# Mutating a nanobody against a bacterial Fido domain-containing protein

The target is a bacterial Fido domain-containing protein.

Target sequence: MLQPWFLDIDHTMQLHRSLIETYGGSEGIRDVGLPHSALAMPQASFGGEFLHRDLFEMAAAYLYHIVQNHPFIDGNKRTGAAAAIIFLSMNDMELIVEDS

Starting nanobody: QVQLVESGGGLVQAGGSLRLSCAASGFISSIGAMHWYRQAPGKEREWVAAIDRLVGFTHYADSVKGRFTISRDNAKNTVYLQMNSLKPEDTAVYYCNVARRRSLDDAIQYWGQGTQVTVSA

Predicted complex (target, then binder):
């Protein structure tokens, strides 16, 4: 079984920078502690077990906590959404891409 | 069923370059990422690099960061590994890998047969 891969601060900064470059806005961190807090939640554990028991819950935690903690000057929603998507794809999650 | 075919391996002197290819075929529409692994003689297989299928996010092992570049051609369902500044320590069989995961505990992996890379001093 593959160990889950988790985004770290360097991955998230790379992503944020890329999204600002593509869509505009001001690059930067509002508070250096806020990105670390948001990134800790998806991999939170107790007694050797993840608190989030499936990968979709972990992905949702990236989105929720990045948006809620508002760690960047701009692009928090885009960065949160992209982090969730990248977390799922890099962990090989089956994604349904269907035109309804 | 997914089939993966690696190519581009060979013998090269330290400091040289090689480009590996991995062509994917079969049922690949739901694959999230493509990965490179390598295995040196007597060692466990180790992860090298990955690129996601949707946005092209790349990630590298620390040992290859700055020297190796993963890229993709979605039209050909092919990923590449450009290997520069090669060292004898990079000598290994290089494997392409994809997986289908449904949960933390439920994943099916597909492997190519590998391509040999040998870096002489």
């Amino acid at each position: 079984m593959l160990q889950p891969w988790f985004l770290d601060i360097d991955h998230t900064m790379q992503l944020h920078r890329s999204l600002i470059e593509t869509y505009g806005g001001s690059e930067g961190i509002r508070d250096v502690g806020l990105p670390h807090s948001a990134l800790a939640m998806p991999q939170a554990s107790f007694g050797g077990e993840f608190l989030h028991r499936d990968l979709f819950e972990m992905a949702a935690a990236y989105l929720y906590h990045i948006v809620q903690n508002h760690p960047f000057i701009d692009g928090n929603k885009r960065t949160g959404a992209a982090a969730a998507i990248i977390f799922l794809s890099m962990n090989d999650m089956e994604l349904i891409v269907e035109d309804s | 069923q997914v089939q993966l075919v690696e190519s581009g391996g060979g013998l090269v002197q330290a400091g040289g370059s090689l480009r590996l290819s991995c062509a994917a075929s079969g049922f690949i529409s739901s694959i999230g990422a493509m990965h490179w692994y390598r295995q040196a003689p007597g060692k466990e297989r180790e992860w090298v690099a990955a690129i996601d299928r949707l946005v092209g996010f790349t990630h590298y092992a620390d040992s290859v960061k700055g020297r190796f570049t993963i890229s993709r051609d979605n039209a050909k369902n092919t990923v590449y590994l450009q290997m520069n500044s090669l060292k004898p320590e990079d000598t290994a069989v290089y494997y392409c890998n994809v997986a289908r995961r449904r949960s933390l505990d439920d994943a099916i992996q597909y492997w190519g047969q590998g391509t040999q890379v040998t870096v002489s001093a």

Every structure here is predicted, and every change in binding is a computer model's assessment rather than a measurement.

## The loops facing the target's two ends

Round 1 changes the binder's Val55 to Gly in CDR2 and Ile108 to Val in CDR3 (numbering is sequential along each chain). Val55 rests against target Ile86, while Ile108 has no lasting contact.

Predicted binding is improved, and this becomes the working design. Neither new residue touches the target steadily, but others shift: binder Arg53 forms a salt bridge with target Asp92, the Ala33 backbone hydrogen-bonds to that same aspartate, and Phe57 reaches target Leu15. Binder His35 and Leu54 lose their contacts. Glycine may let CDR2 settle differently, although the two mutations cannot be separated.

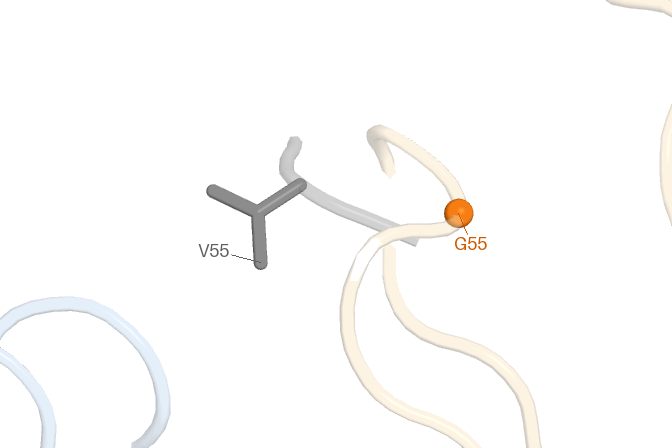
Val55 to Gly, with the old binder laid onto the new pose, the old side chain gray and the new residue orange; target residues, blue in other close-ups, are too distant to be drawn. Each close-up shows one of several predicted models, with close polar atoms joined by dashes; the description keeps to bonds found in a majority of the models.

Round 2 changes Ala33 to Gly in CDR1, plus Arg102 to Met, Asp105 to Glu and Gln109 to Glu in CDR3. On the target, Ala33 contacts Met90 and Asp92, Arg102 leans on Ile96, Asp105 grazes Met1, and Gln109 meets Leu2.

All four are kept, because predicted binding is improved. Met102 now lies against target Leu95, Glu105 against Met1 and Glu109 against Leu2, while Gly33 only brushes Ser89 and Met90. Binder Arg101 gains target Met93, and Phe57 loses target Met90. Better packing along CDR3 is a plausible reason, but no one mutation can take the credit.

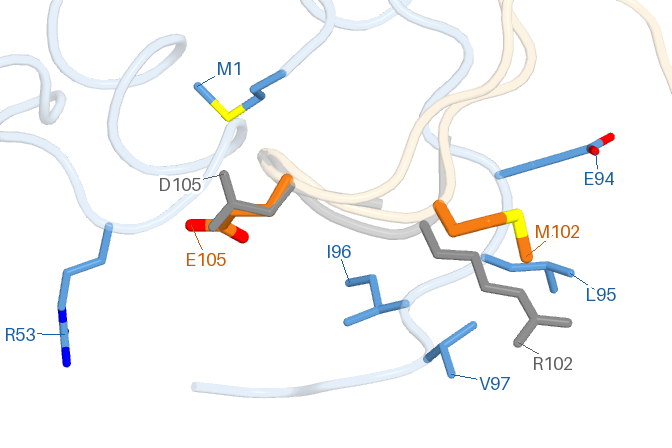
Arg102 to Met and Asp105 to Glu, with target residues including Met1, Leu95 and Ile96.

## CDR1 and CDR2 around target Ser89 and Glu94

Round 3 pairs Ser30 to Tyr with Arg53 to Leu. Ser30, in CDR1, hydrogen-bonds to target Glu94, and the backbone of Arg53, in CDR2, bonds to target Ser89.

Predicted binding is sharply reduced, so the working design stands. The model cannot place this variant reliably, which leaves no new contacts to read. Possibly tyrosine is too bulky, or the acidic stretch around target Asp92 favors arginine's positive charge.

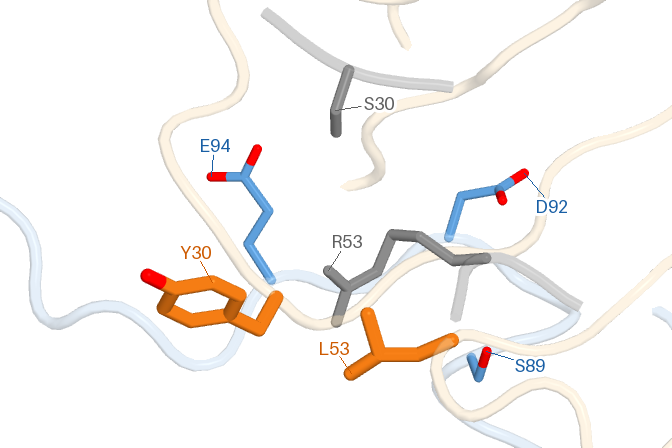
Arg53 to Leu and Ser30 to Tyr, with target Ser89, Asp92 and Glu94.

Round 4 changes Gly32 to Ser and Gly33 to Thr. Both CDR1 glycines skim target Ser89, with the first also near Asp92 and the second near Met90.

The result is a large reduction in predicted binding, with no dependable binding geometry. A light contact need not mean spare room: glycine may allow a close approach or a backbone shape that these side chains prevent.

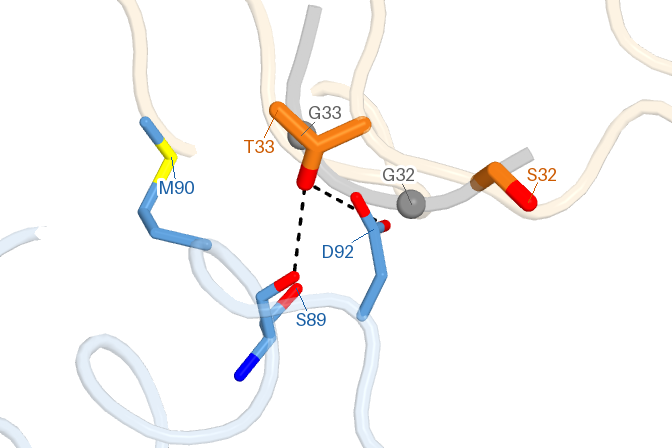
Gly33 to Thr and Gly32 to Ser, with target Ser89, Met90 and Asp92.

In round 5 the mutations are Ser29 to Lys in CDR1 and Asp52 to Tyr in CDR2. Ser29 hydrogen-bonds to target Glu94. Asp52 bonds to target Ser89 and nestles against it and Met90.

Predicted binding is greatly reduced, and the pose is uncertain. Lysine near a glutamate sounds reasonable, so suspicion falls more on the large ring replacing a short hydrogen-bond acceptor beside the target helix.

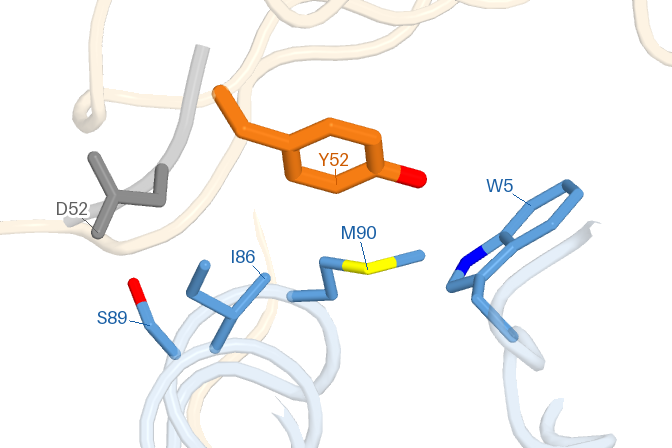
Asp52 to Tyr, with target Trp5, Ile86, Ser89 and Met90.

## The target's N-terminal segment and the Ser89 helix

Round 6 combines His59 to Gln in CDR2 with Arg101 to Phe in CDR3. His59 lies against target His11. Arg101 hydrogen-bonds to the target backbone at Leu2 and Gln3 and runs alongside Pro4, Leu55 and Met93.

Here predicted binding is heavily reduced, and no trustworthy complex emerges. Phenylalanine offers nonpolar surface but cannot donate arginine's hydrogen bonds, which may account for part of the loss.

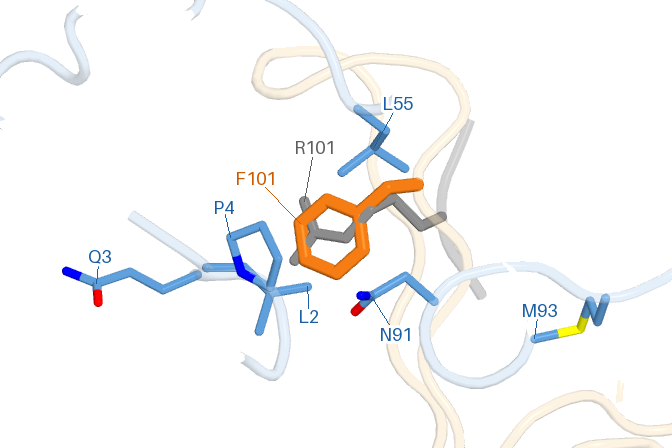
Arg101 to Phe, with target residues including Leu2, Gln3, Pro4 and Leu55.

Round 7 tries Ser29 to Ile and Arg53 to Tyr, at the binder positions that bond to target Glu94 and Ser89, respectively.

This pair leaves predicted binding much reduced and the placement unclear. Isoleucine lacks serine's hydroxyl, and tyrosine removes a positive charge; either could matter.

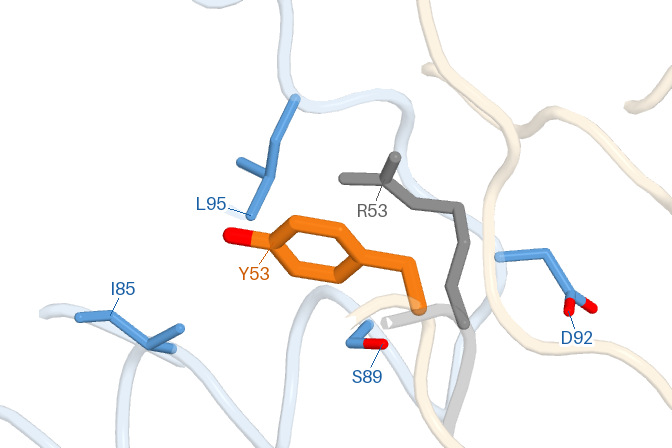
Arg53 to Tyr, with target Ile85, Ser89, Asp92 and Leu95.

Round 8 spans all three loops: Gly32 to Arg, Gly33 to Ser, Asp52 to Leu and Val108 to Met. The glycines sit lightly by target Ser89, Asp52 hydrogen-bonds to it, and Val108 grazes target Leu2.

Predicted binding is severely reduced, with no reliable structure to inspect. Crowding at the glycines and loss of the aspartate's bond would fit earlier rounds, but four simultaneous mutations leave the cause open.

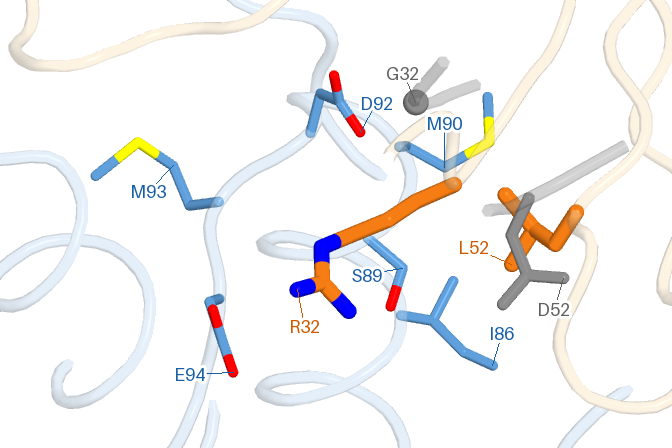
Asp52 to Leu and Gly32 to Arg, with target residues including Ser89, Met90 and Asp92.

Round 9 puts Asp52 to Tyr together with Thr58 to Tyr, both in CDR2. Asp52 contacts target Ser89 and Met90, and the Thr58 backbone bonds to target Gln14.

Again predicted binding is strongly reduced and the pose unresolved. Tyr52 has now fared badly with two different partners, which points toward position 52 without isolating it.

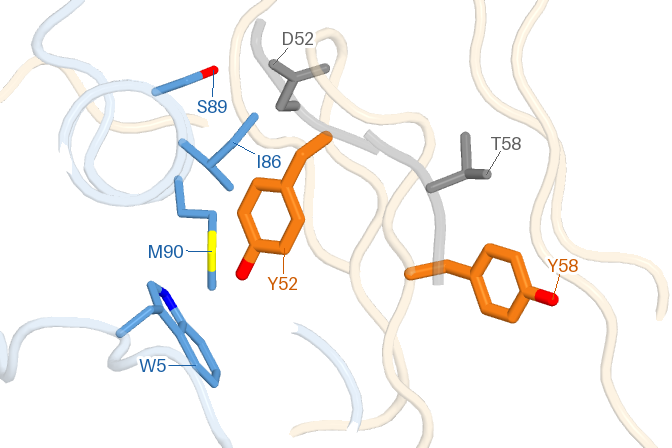
Asp52 to Tyr and Thr58 to Tyr, with target Trp5, Ile86, Ser89 and Met90.

Round 10 changes His35 to Asn in CDR1 and Arg53 to Thr. His35 makes only glancing contact with target Trp5 and Met90, while Arg53 has its backbone bond to target Ser89.

Predicted binding is reduced by a wide margin, and the model settles on no clear arrangement. Leucine, tyrosine and threonine could all make a backbone bond in principle, so arginine's charge or reach may be what they lack.

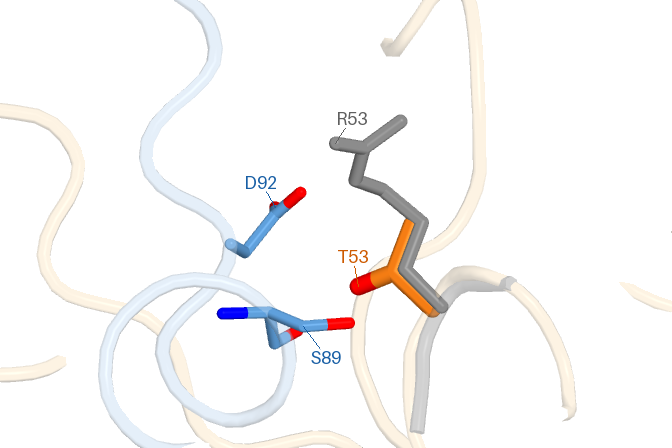
Arg53 to Thr, laid onto the earlier design's pose, with target Ser89 and Asp92.

## The patches around target Trp5 and Pro4

Round 11 makes two mutations, Phe57 to Gln in CDR2 and Ala99 to Lys in CDR3. The Phe57 ring sits among target Trp5, His11, Leu15 and Ile86, whereas Ala99 just reaches target Leu2.

A steep reduction in predicted binding follows, without a credible pose. Glutamine is probably a poor substitute for a ring on this largely nonpolar patch, and lysine may also be hard to accommodate.

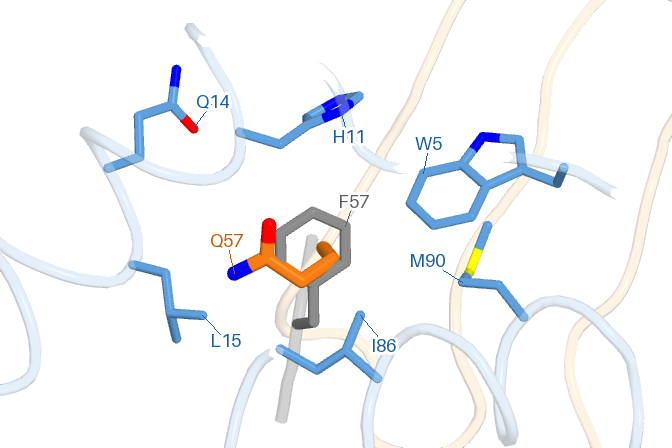
Phe57 to Gln, with target residues including Trp5, His11, Leu15 and Ile86.

Round 12 changes Phe57 to Asn and Arg101 to Glu. The first residue covers the target's Trp5 patch, and the second bonds to the target backbone at Leu2 and Gln3.

Predicted binding is greatly reduced, and the new contacts cannot be trusted. Asparagine likely covers too little of the patch, while glutamate cannot donate hydrogen bonds to backbone carbonyls. The working design is still the one from round 2.

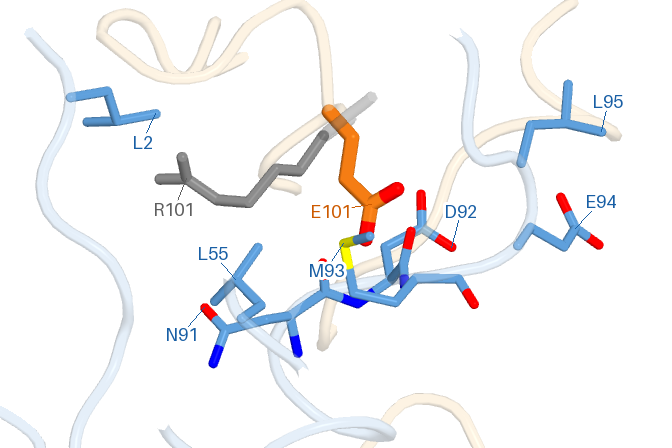
Arg101 to Glu, laid onto the earlier design's pose, with target residues including Leu2, Leu55, Asp92 and Glu94.

## Target Asp92 and the surrounding surface

Round 13 changes Ser30 to Thr in CDR1 and Leu54 to Asn in CDR2. Ser30 hydrogen-bonds to target Glu94, and Leu54 hardly meets target Ser89.

Predicted binding is improved, and both mutations join the working design. Thr30 gives up that hydrogen bond and only grazes target Asp92, and Asn54 stays marginal. Elsewhere, binder Arg100 gains a salt bridge to target Asp92 and His59 reaches target Asp10, while Arg101 loses target Met93. The mutated residues' own contacts do not explain the gain, which may come from a small repositioning of the binder.

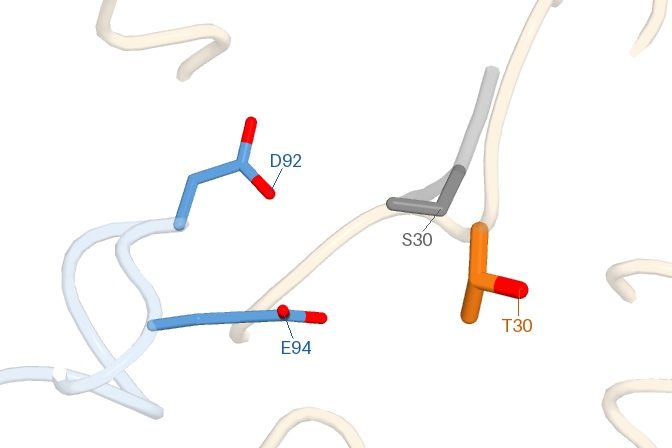
Ser30 to Thr, with target Asp92 and Glu94.

Round 14 tries Asp52 to Ser and, in CDR3, Leu104 to Val. Asp52 bonds to target Ser89, and Leu104 lies among target Pro4, Phe50, Asp54 and Met58.

Against the updated working design, predicted binding is sharply reduced. Ser52 loses the hydrogen bond and only skims target Ser89 and Met90. Binder Phe57 and His59 also lose target Leu15 and Asp10, respectively. Val104 keeps leucine's partners and adds the target's own Arg53 and Leu55. Position 52 therefore looks the likelier cause, although touching more residues does not prove that valine fits better.

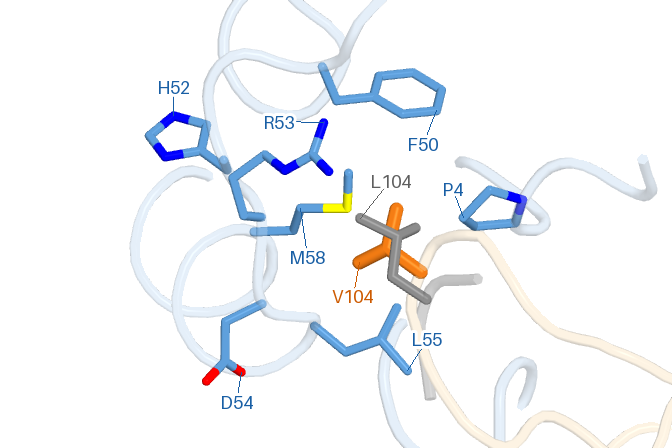
Leu104 to Val, with target residues including Pro4, Phe50, Asp54 and Met58.

Round 15 pairs Phe57 to Asn with His59 to Tyr. Phe57 now contacts target Trp5, His11, Leu15, Ile86 and Met90. His59 rests on target Asp10 and His11 and hydrogen-bonds to Gln14.

The outcome is a large reduction in predicted binding. Asn57 retains only target Ile86, while Tyr59 takes up Trp5, His11 and Ile86. The binder picks up contacts at target Ile96 and Val97, but its Gly32, Gly33 and Asp52 lose their hydrogen bonds. A nearby ring apparently cannot stand in for Phe57, perhaps because the binder shifts out of register.

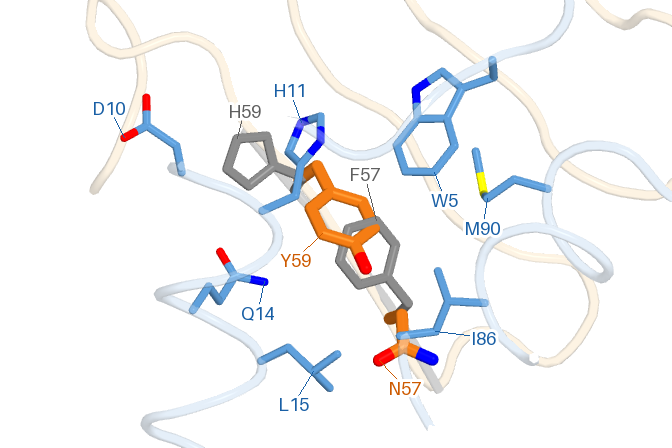
Phe57 to Asn and His59 to Tyr, with target residues including Trp5, His11, Gln14 and Ile86.

Round 16 changes Ile31 to Leu in CDR1 and Ile51 to Leu in CDR2. These isoleucines make faint contact with target Asp92 and Met90, respectively.

Predicted binding is heavily reduced, and the binder has no dependable placement. Such faint contacts do not explain this. The beta-branched isoleucines may support the loop shapes from within.

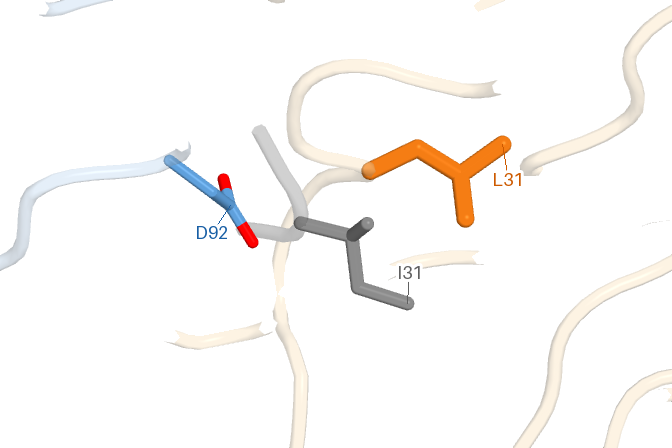
Ile31 to Leu, with target Asp92.

## CDR3 between target Asp92 and Leu2

Round 17 combines Asp52 to Gln with Arg100 to Gln. Asp52 hydrogen-bonds to target Ser89, and Arg100 forms a salt bridge with target Asp92.

With these, predicted binding is much reduced and the geometry uncertain. Neutral glutamine cannot preserve the salt bridge, and at position 52 it may lack the length and charge that suit the site.

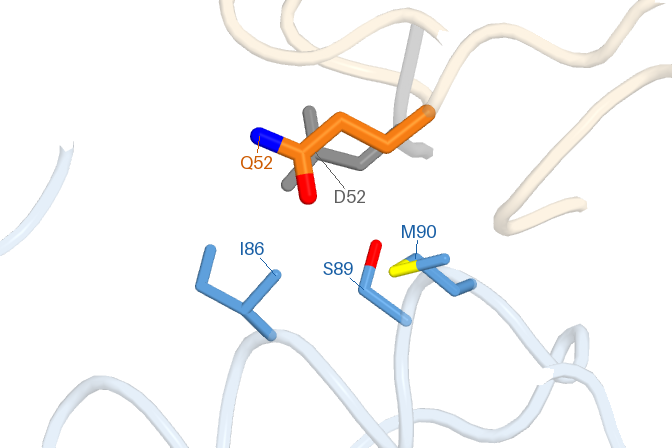
Asp52 to Gln, with target Ile86, Ser89 and Met90.

Round 18 changes Ala99 to Tyr and Arg101 to Tyr. Ala99 brushes target Leu2 and Asp92. Arg101 bonds to the target's Leu2 and Gln3 backbone and lies against Pro4, Leu55 and Asn91.

Predicted binding is strongly reduced, with no convincing pose. Two rings may crowd the loop, and tyrosine, like phenylalanine and glutamate, lacks arginine's positive, hydrogen-bond-donating tip.

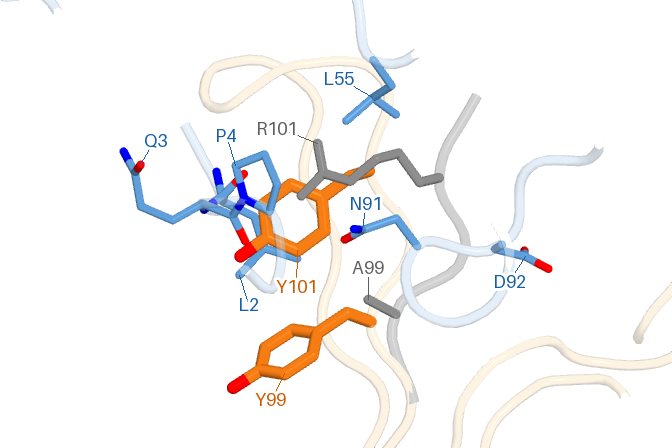
Arg101 to Tyr and Ala99 to Tyr, laid onto the earlier design's pose, with target residues including Leu2, Gln3, Pro4 and Asp92.

Round 19 changes Thr30 to Val in CDR1 and Ala107 to Val in CDR3. Thr30 grazes target Asp92, and Ala107 sits against target Leu2.

Predicted binding is reduced, though less than in the other losses. Both valines keep those contacts, but binder His59 trades target Asp10 and its Gln14 hydrogen bond for a bond to His11. A small shift across the interface may be responsible.

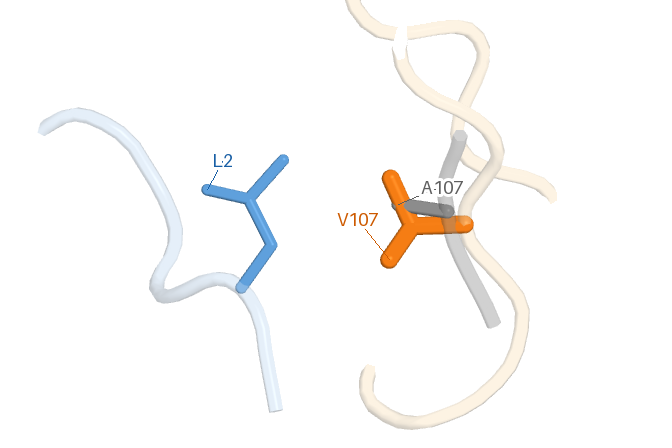
Ala107 to Val, with target Leu2.

## The interface as a whole

The best design is the working design from round 13, whose predicted binding is greatly improved over the start. It carries Ser30 to Thr, Ala33 to Gly, Leu54 to Asn, Val55 to Gly, Arg102 to Met, Asp105 to Glu, Ile108 to Val and Gln109 to Glu.

Final sequence: QVQLVESGGGLVQAGGSLRLSCAASGFISTIGGMHWYRQAPGKEREWVAAIDRNGGFTHYADSVKGRFTISRDNAKNTVYLQMNSLKPEDTAVYYCNVARRMSLEDAVEYWGQGTQVTVSA

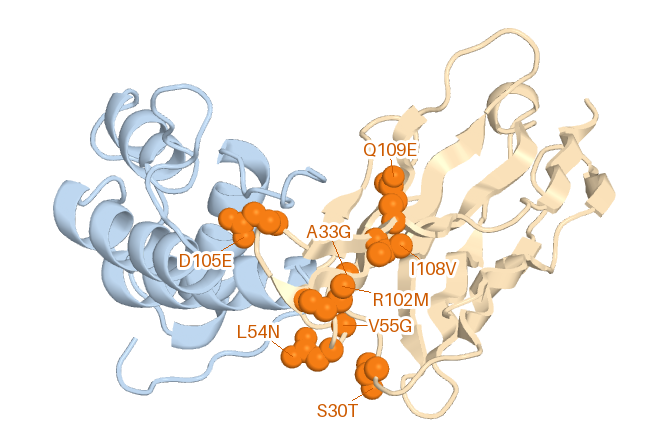
The final complex, with the target pale blue, the binder pale orange and side chains that differ from the start as orange spheres.

Confidence in this interface is moderate, and no mutation is tested alone, so the preferences at individual positions are inferences.

In CDR2, the predictions favor a short, acidic Asp52 against target Ser89 and an aromatic Phe57 across target Trp5, His11, Leu15, Ile86 and Met90. Binder His59 adds a polar contact to target Gln14. In CDR3, they favor Arg101 donating hydrogen bonds to the target's N-terminal backbone, with nonpolar Leu104 beside target Pro4 and Phe50. Target Asp92 appears to want positive partners, supplied by binder Arg53 and Arg100, while Gly32 and Gly33 let the CDR1 backbone bond to target Asp92 and Ser89.

The predictions argue against enlarging those glycines, replacing Asp52 or those three arginines, making position 57 polar, or assuming that isoleucine and leucine are interchangeable in the loops. The predicted gains come from keeping the central side chains and adjusting the residues around them.